# Side-chain swaps in a minibinder against an SRPBCC family protein

The target is an SRPBCC family protein from Actinomycetota, and the sequence used here may represent just one domain of it.

Target sequence: MATLRRSVEVAAPAADVWTLVGDFSAIHRWHPQVSAPTLRGASPHTPGAERVFGAGTEEELVERLVERDESARRLVYTMPDPPFPITNHRAVLEVVPRDDRHCTVVWTAMFDCSPETARELESVIGDGVFAVGLNALAERYGRGASASG

The starting minibinder has 68 residues: EIRMLKKRSKLPPKDVRLVALDADGNEVPLVGVLAFPRVSPDGDDYWQYVFFLSAPYDEVITPVVEPL

The predicted pose of the binder on its target:
């Protein structure tokens, strides 16, 4: 089992940040390296909804919303058919208030794979996807005090 | 936009250079790669290469695995 986690503190209320990042279908509005997905399902807020990147191509990646908790500012998704040799994938995006003007955005993924795959995905996904998106949020809202809260 | 392209090769990671080419033949910088051993339905060993790169989604990019 492998776990990837990245976080950033931003100078904005948790509710404001959650309004943006809590829309499962709109990741491309804040993540500078992610294209607009196709939504499958009636609503991006309802578990069972899928966001599909590269639909119908060899690059297709499907992510399915498993849980969304508005009061906790937390969503959980999975890859039902991952394009890499991993199983039991689960990811969590959460906005944790630090005070009325600051929050921490935490992005976590867990999955089963070989140790070699885990090391490679730590760099590619952890640094290349999670950190890039979180840094873009910090640029958008202003950086908060790092890890001091 | 981050993209994920796949290419198979019999060459192992230590013996290859990975290059992604746009439609004009220009190199597109990679942001990351994954390489995994696999077995074909015929029982032959090969390596699956996965290319991460930044390019417009509608741009044609060709992943290439070439010998060092």
């Amino acid at each position: 089992m492998a776990t990837l986690r990245r976080s950033v503190e931003v100078a904005a209320p948790a509710a404001d940040v959650w309004t943006l990042v809590g829309d499962f279908s709109a990741i491309h509005r804040w993540h500078p390296q992610v294209s607009a997905p196709t939504l499958r399902g009636a609503s991006p807020h309802t578990p069972g909804a899928e966001r599909v990147f590269g639909a119908g191509t060899e690059e297709e990646l499907v992510e399915r919303l498993v849980e969304r908790d508005e009061s906790a500012r937390r969503l959980v998704y999975t890859m039902p058919d991952p394009p890499f040799p991993i199983t039991n994938h689960r990811a969590v995006l959460e906005v944790v208030p630090r005070d009325d003007r600051h929050c921490t955005v935490v992005w976590t993924a867990m999955f089963d794979c070989s140790p070699e795959t885990a090391r490679e995905l730590e760099s590619v996904i952890g640094d290349g996807v999670f950190a890039v998106g979180l840094n873009a949020l910090a640029e958008r809202y202003g950086r908060g005090a790092s890890a001091s809260g | 936009e981050i993209r994920m392209l796949k290419k198979r090769s019999k060459l192992p990671p230590k013996d290859v250079r990975l290059v992604a080419l746009d439609a004009d033949g220009n190199e597109v910088p990679l942001v990351g790669v994954l390489a995994f051993p696999r077995v074909s339905p015929d029982g032959d060993d090969y390596w699956q290469y996965v290319f991460f790169l930044s390019a417009p989604y509608d741009e044609v990019i060709t992943p290439v695995v070439e010998p060092l």

The site on the target combines loops and helices. The loops supply the stretch from P32 to S35, the acidic run E58 to E60, and the hydrophobic patch P83, F84 and P85, while the helical part includes E120 and V124.

All structures and outcomes below are predictions from models, and none has been checked by experiment. Each design is compared with the parent, meaning the best design so far, and each swap is named by its position in the binder.

## 1. F52Y

The swap F52Y, in the binder's fourth strand, underperforms in silico. The parent's phenylalanine rests against target F84 and V124, whereas the tyrosine design cannot be placed reliably on the target. An added hydroxyl is probably costly among such nonpolar neighbors, and F52 stays.

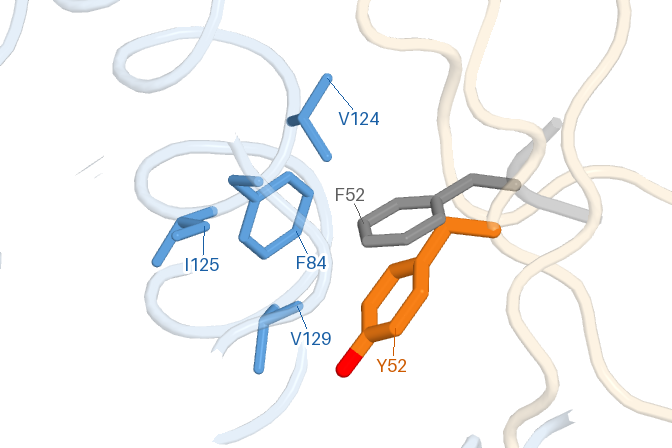
F52Y with the old side chain in gray, the new one in orange, and target F84, V124, I125 and V129 in blue. Dashes in these pictures mark polar contacts in a single prediction; the description keeps to bonds found in a majority of the models.

## 2. Y57N

Y57N, in a binder loop, is disfavored by the calculation. Tyrosine lies against target S35, but with asparagine the model finds no dependable binding arrangement. The small neutral amide may give up the ring's contact without offering anything in return. The parent is unchanged.

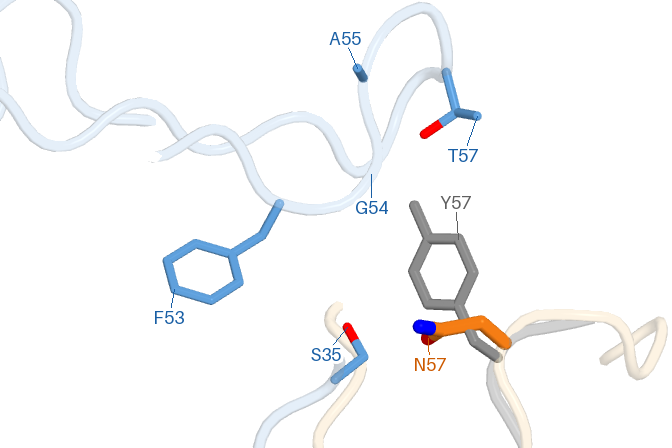
Y57N laid onto the parent's pose, near target S35, F53, G54, A55 and T57.

## 3. E1K and Y57E

Combining E1K in the first strand with Y57E in the loop gives a design that ranks far better. Binder E1 only grazes target residues P32 to S35, whereas K1 sits against target Q33 and hydrogen-bonds to it through its own backbone. Binder E57 keeps the contact with target S35 and adds a hydrogen bond to it, as suits a carboxylate beside a serine.

Because the swaps arrive together, neither can take the credit alone. Both pass into the new parent.

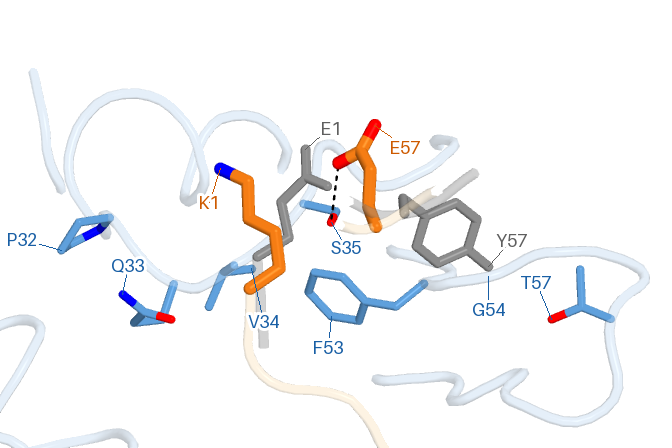
E1K and Y57E, with target P32 to S35, F53, G54 and T57.

## 4. K1M

With K1M, predicted binding is about the same. Methionine preserves lysine's backbone hydrogen bond and packing at target Q33, and also reaches target V34. Elsewhere, binder I2 gains contact with target V129, while binder E57 loses its hydrogen bond to target S35. These changes may offset one another, and the parent keeps K1.

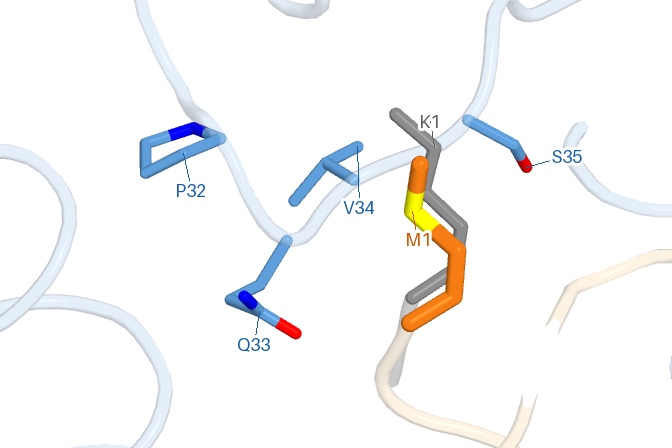
K1M beside target P32, Q33, V34 and S35.

## 5. F36W

F36W, in the third strand, outperforms the parent in silico. Both rings lie against target F84 and P85, but the larger indole plausibly covers this hydrophobic patch more fully. The backbone of binder M4 also gains a hydrogen bond to target E59, which may contribute. W36 is carried forward.

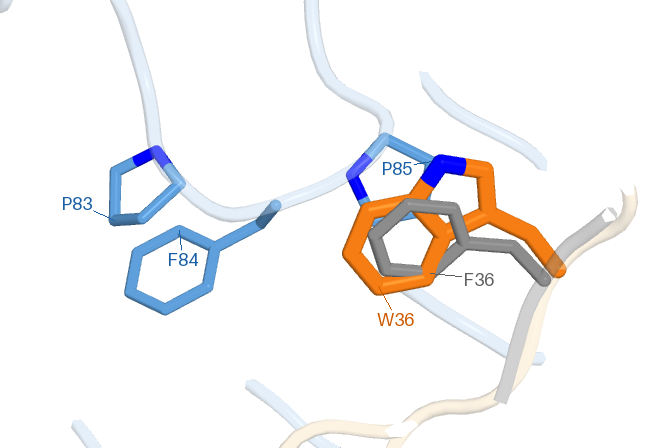
F36W with target P83, F84 and P85.

## 6. E57H

The calculation strongly disfavors the loop swap E57H. Glutamate hydrogen-bonds to target S35, which histidine hardly reaches, and the backbone bond from binder M4 to target E59 disappears too. Taken with the asparagine result, this suggests that polarity alone is insufficient at binder position 57 and that a carboxylate suits it. E57 is retained.

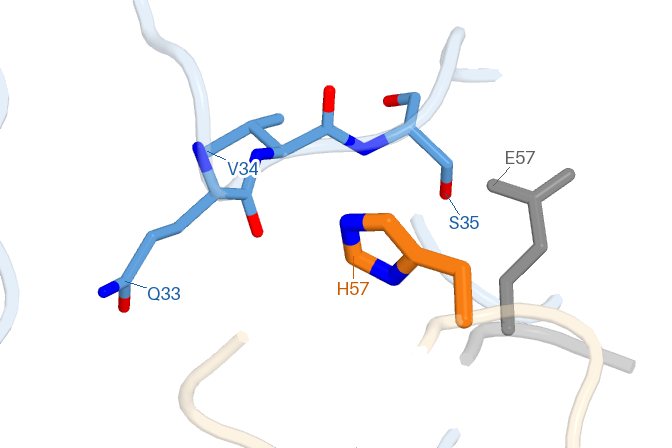
E57H near target Q33, V34 and S35.

## 7. K6M

Predicted binding is much weaker with K6M, in the first strand. Lysine only skims target E58, E60 and P83, while methionine lies against target E59 and P83 and makes a backbone hydrogen bond to E59. However, binder R3 loses its packing and salt bridge with that glutamate, and binder M4 loses its backbone bond to it.

New contacts can thus come at the expense of existing ones. Removing a positive charge beside an acidic loop probably hurts as well, and K6 stays.

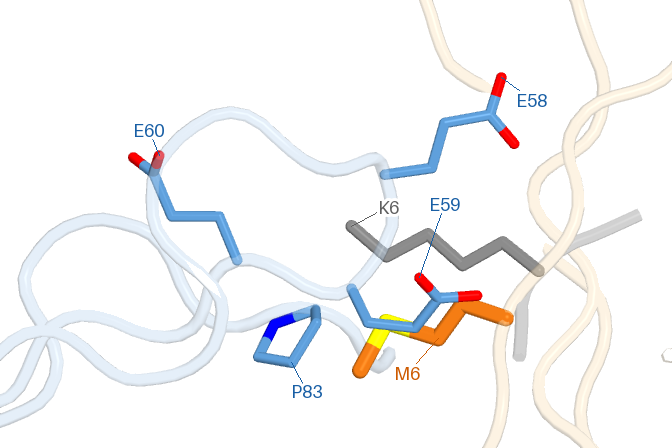
K6M alongside target E58, E59, E60 and P83.

## 8. S54Y

The fourth-strand swap S54Y ranks better. Serine scarcely meets target Q33, whereas tyrosine rests against it and hydrogen-bonds to the backbone of target G128. The longer side chain appears to span a gap, with a ring for packing and a hydroxyl at its tip.

Contacts also form between binder M4 and target E59, binder V31 and target V124, and binder E57 and target S35. This design becomes the parent.

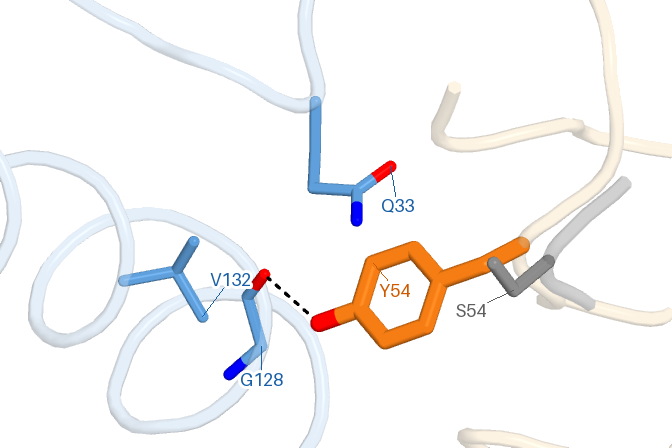
S54Y with target Q33, G128 and V132.

## 9. M4V

M4V, in the first strand, underperforms in silico. Methionine touches target E59, P83 and F84, and its backbone hydrogen-bonds to E59. Valine keeps only the P83 contact, probably because it is too short to bridge the two loops. New packing of binder I2 against target Q33 and V129 does not compensate, so M4 remains.

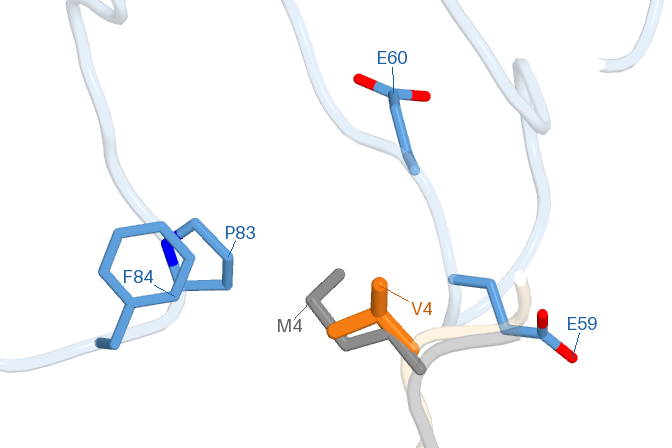
M4V among target E59, E60, P83 and F84.

## 10. K1S

Shortening the binder's first residue with K1S leaves the ranking essentially unchanged. Serine gives up lysine's packing against target Q33 but preserves the backbone hydrogen bond. That bond needs no particular side chain, which may explain the tolerance. The swap is not adopted.

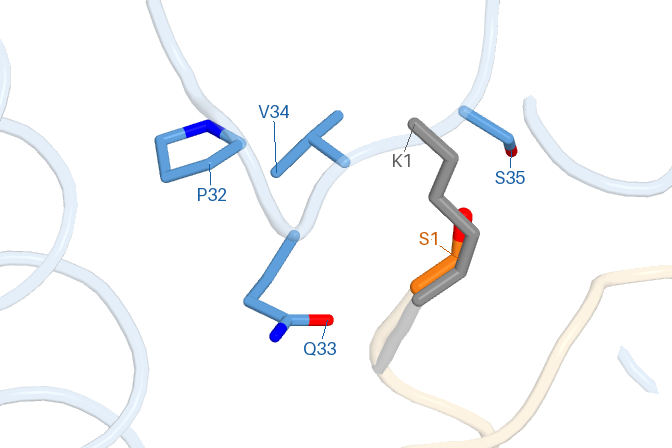
K1S next to target P32, Q33, V34 and S35.

## 11. E57D

E57D performs about as well as the parent in silico. In this parent, the loop glutamate rests against target S35, and the shorter aspartate makes a hydrogen bond to the same serine. The acidic group seems to matter more than the length of the chain carrying it. The parent keeps E57.

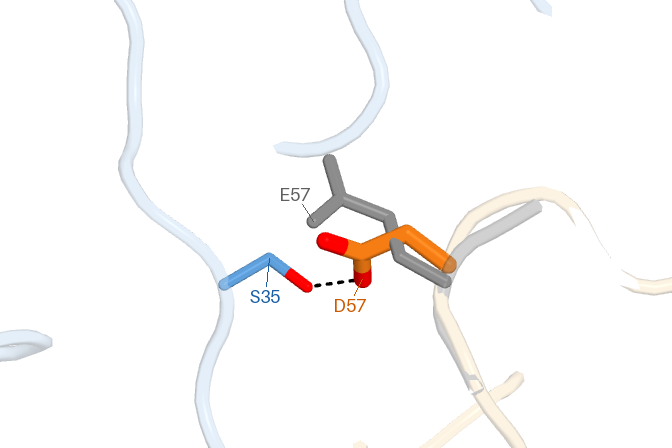
E57D with target S35.

## 12. K1M

K1M, now made in a parent carrying W36 and Y54, ranks about the same. The backbone hydrogen bond to target Q33 persists, and packing extends from Q33 to target V34 and S35. The wider contact brings no evident benefit, consistent with a tolerant chain end, and K1 stays.

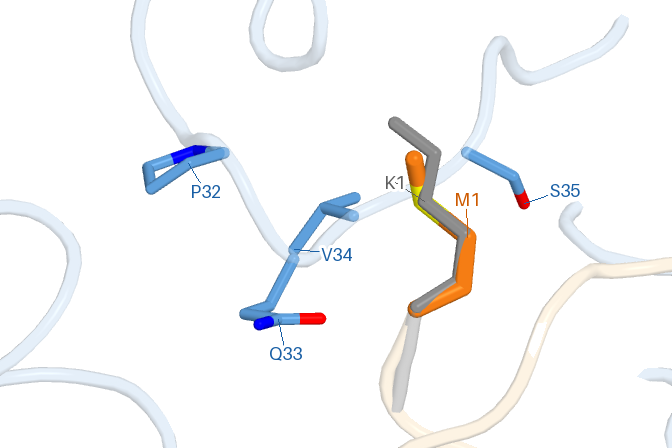
K1M in this parent, with target P32 to S35.

## 13. G32Y

The third-strand swap G32Y ranks far worse. Glycine has little contact with target E120 and V124, whereas tyrosine lies against both and hydrogen-bonds to E120. Binder I2 also gains contact with target Q33 and V129, and binder F52 with V129.

Meanwhile, binder M4 loses its backbone bond and packing at target E59, and binder V31 parts from target V124. The bulky ring may shift the binder's seating, though the contacts alone do not explain so large a drop. G32 is kept.

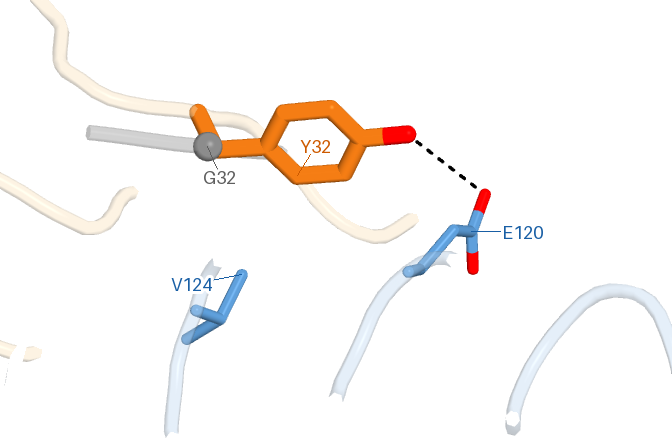
G32Y beside target E120 and V124.

## 14. I2K

I2K, in the first strand, is heavily disfavored by the calculation. The parent's isoleucine pairs backbone to backbone with target Q33, while the lysine design has no reliable placement. Since I2 touches target V129 in several other designs, a likely cause is a charge entering nonpolar surroundings. The parent stands.

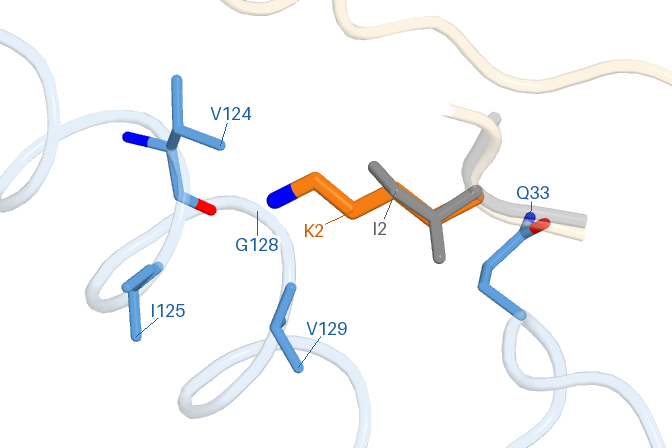
I2K laid onto the parent's pose, with target Q33, V124, I125, G128 and V129.

## 15. I2T

At the same position, I2T gives weaker predicted binding. Threonine preserves the backbone pairing with target Q33 and adds a hydrogen bond to that residue's backbone, but binder M4 loses its packing against target E59 and P83. Together with the lysine result, this points to a preference for a hydrophobic side chain, and I2 remains.

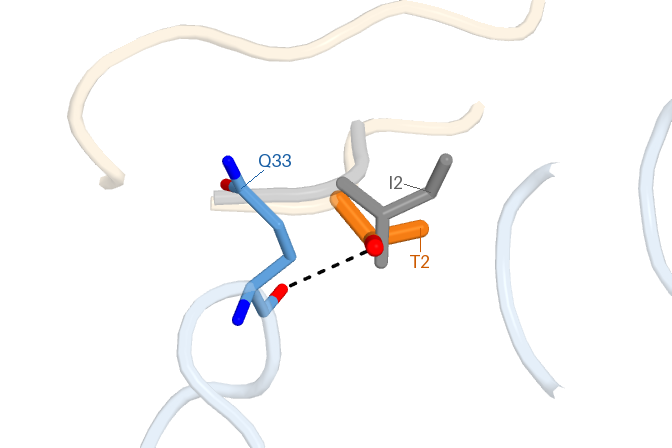
I2T next to target Q33.

## 16. R3G

The design carrying R3G ranks worse. Arginine lies along target E59 and forms a salt bridge with it, while glycine leaves almost no contact. Losing the charge pair is the simplest explanation, and glycine may also loosen the first strand. R3 is retained.

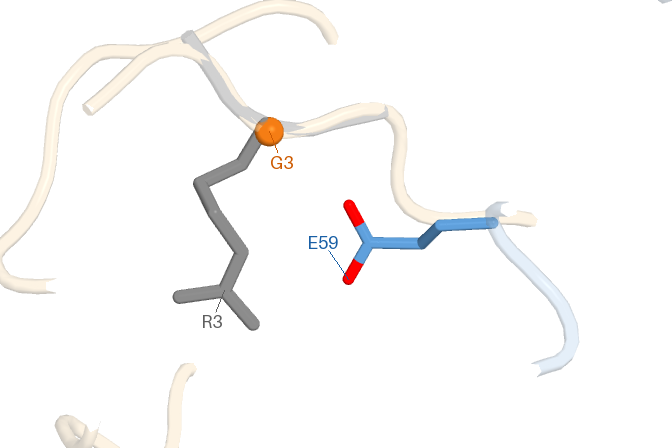
R3G with target E59.

## The resulting design

The best design overall is design 8, which carries E1K, F36W, S54Y and Y57E. It ranks far better than the start, and its interface is predicted with confidence.

Final sequence: KIRMLKKRSKLPPKDVRLVALDADGNEVPLVGVLAWPRVSPDGDDYWQYVFFLYAPEDEVITPVVEPL

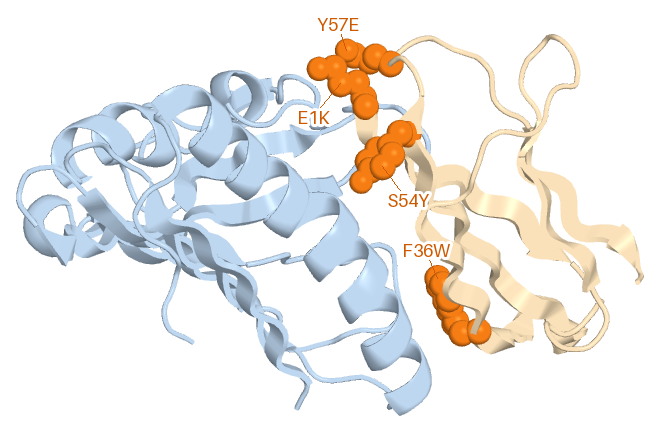
The whole final complex, with the target in pale blue, the binder in pale orange, and side chains that differ from the start as orange spheres.

## What this target wants from a binder

The predictions favor a first strand that holds target Q33 through backbone hydrogen bonds and presents positive charge to the acidic loop. Binder R3 pairs with target E59, and in the final model binder K6 hydrogen-bonds to the backbone of target E58. Hydrophobic isoleucine is preferred at binder position 2 and the long methionine at position 4, while position 1 accepts lysine, methionine or serine.

Around target F84, the calculation favors nonpolar coverage by binder W36 and F52, with binder L34 also in contact. Binder Y54 supplies the reach to link target Q33 and G128, and an acidic residue at binder position 57, either glutamate or aspartate, suits target S35.

In the binder, the predictions argue against polar or charged replacements for I2, a hydroxyl on F52, a shorter side chain at M4, a bulky ring at G32, asparagine or histidine at position 57, and loss of the charge on R3 or K6. They favor added contact when it leaves the first strand's modelled hold on target E59 intact.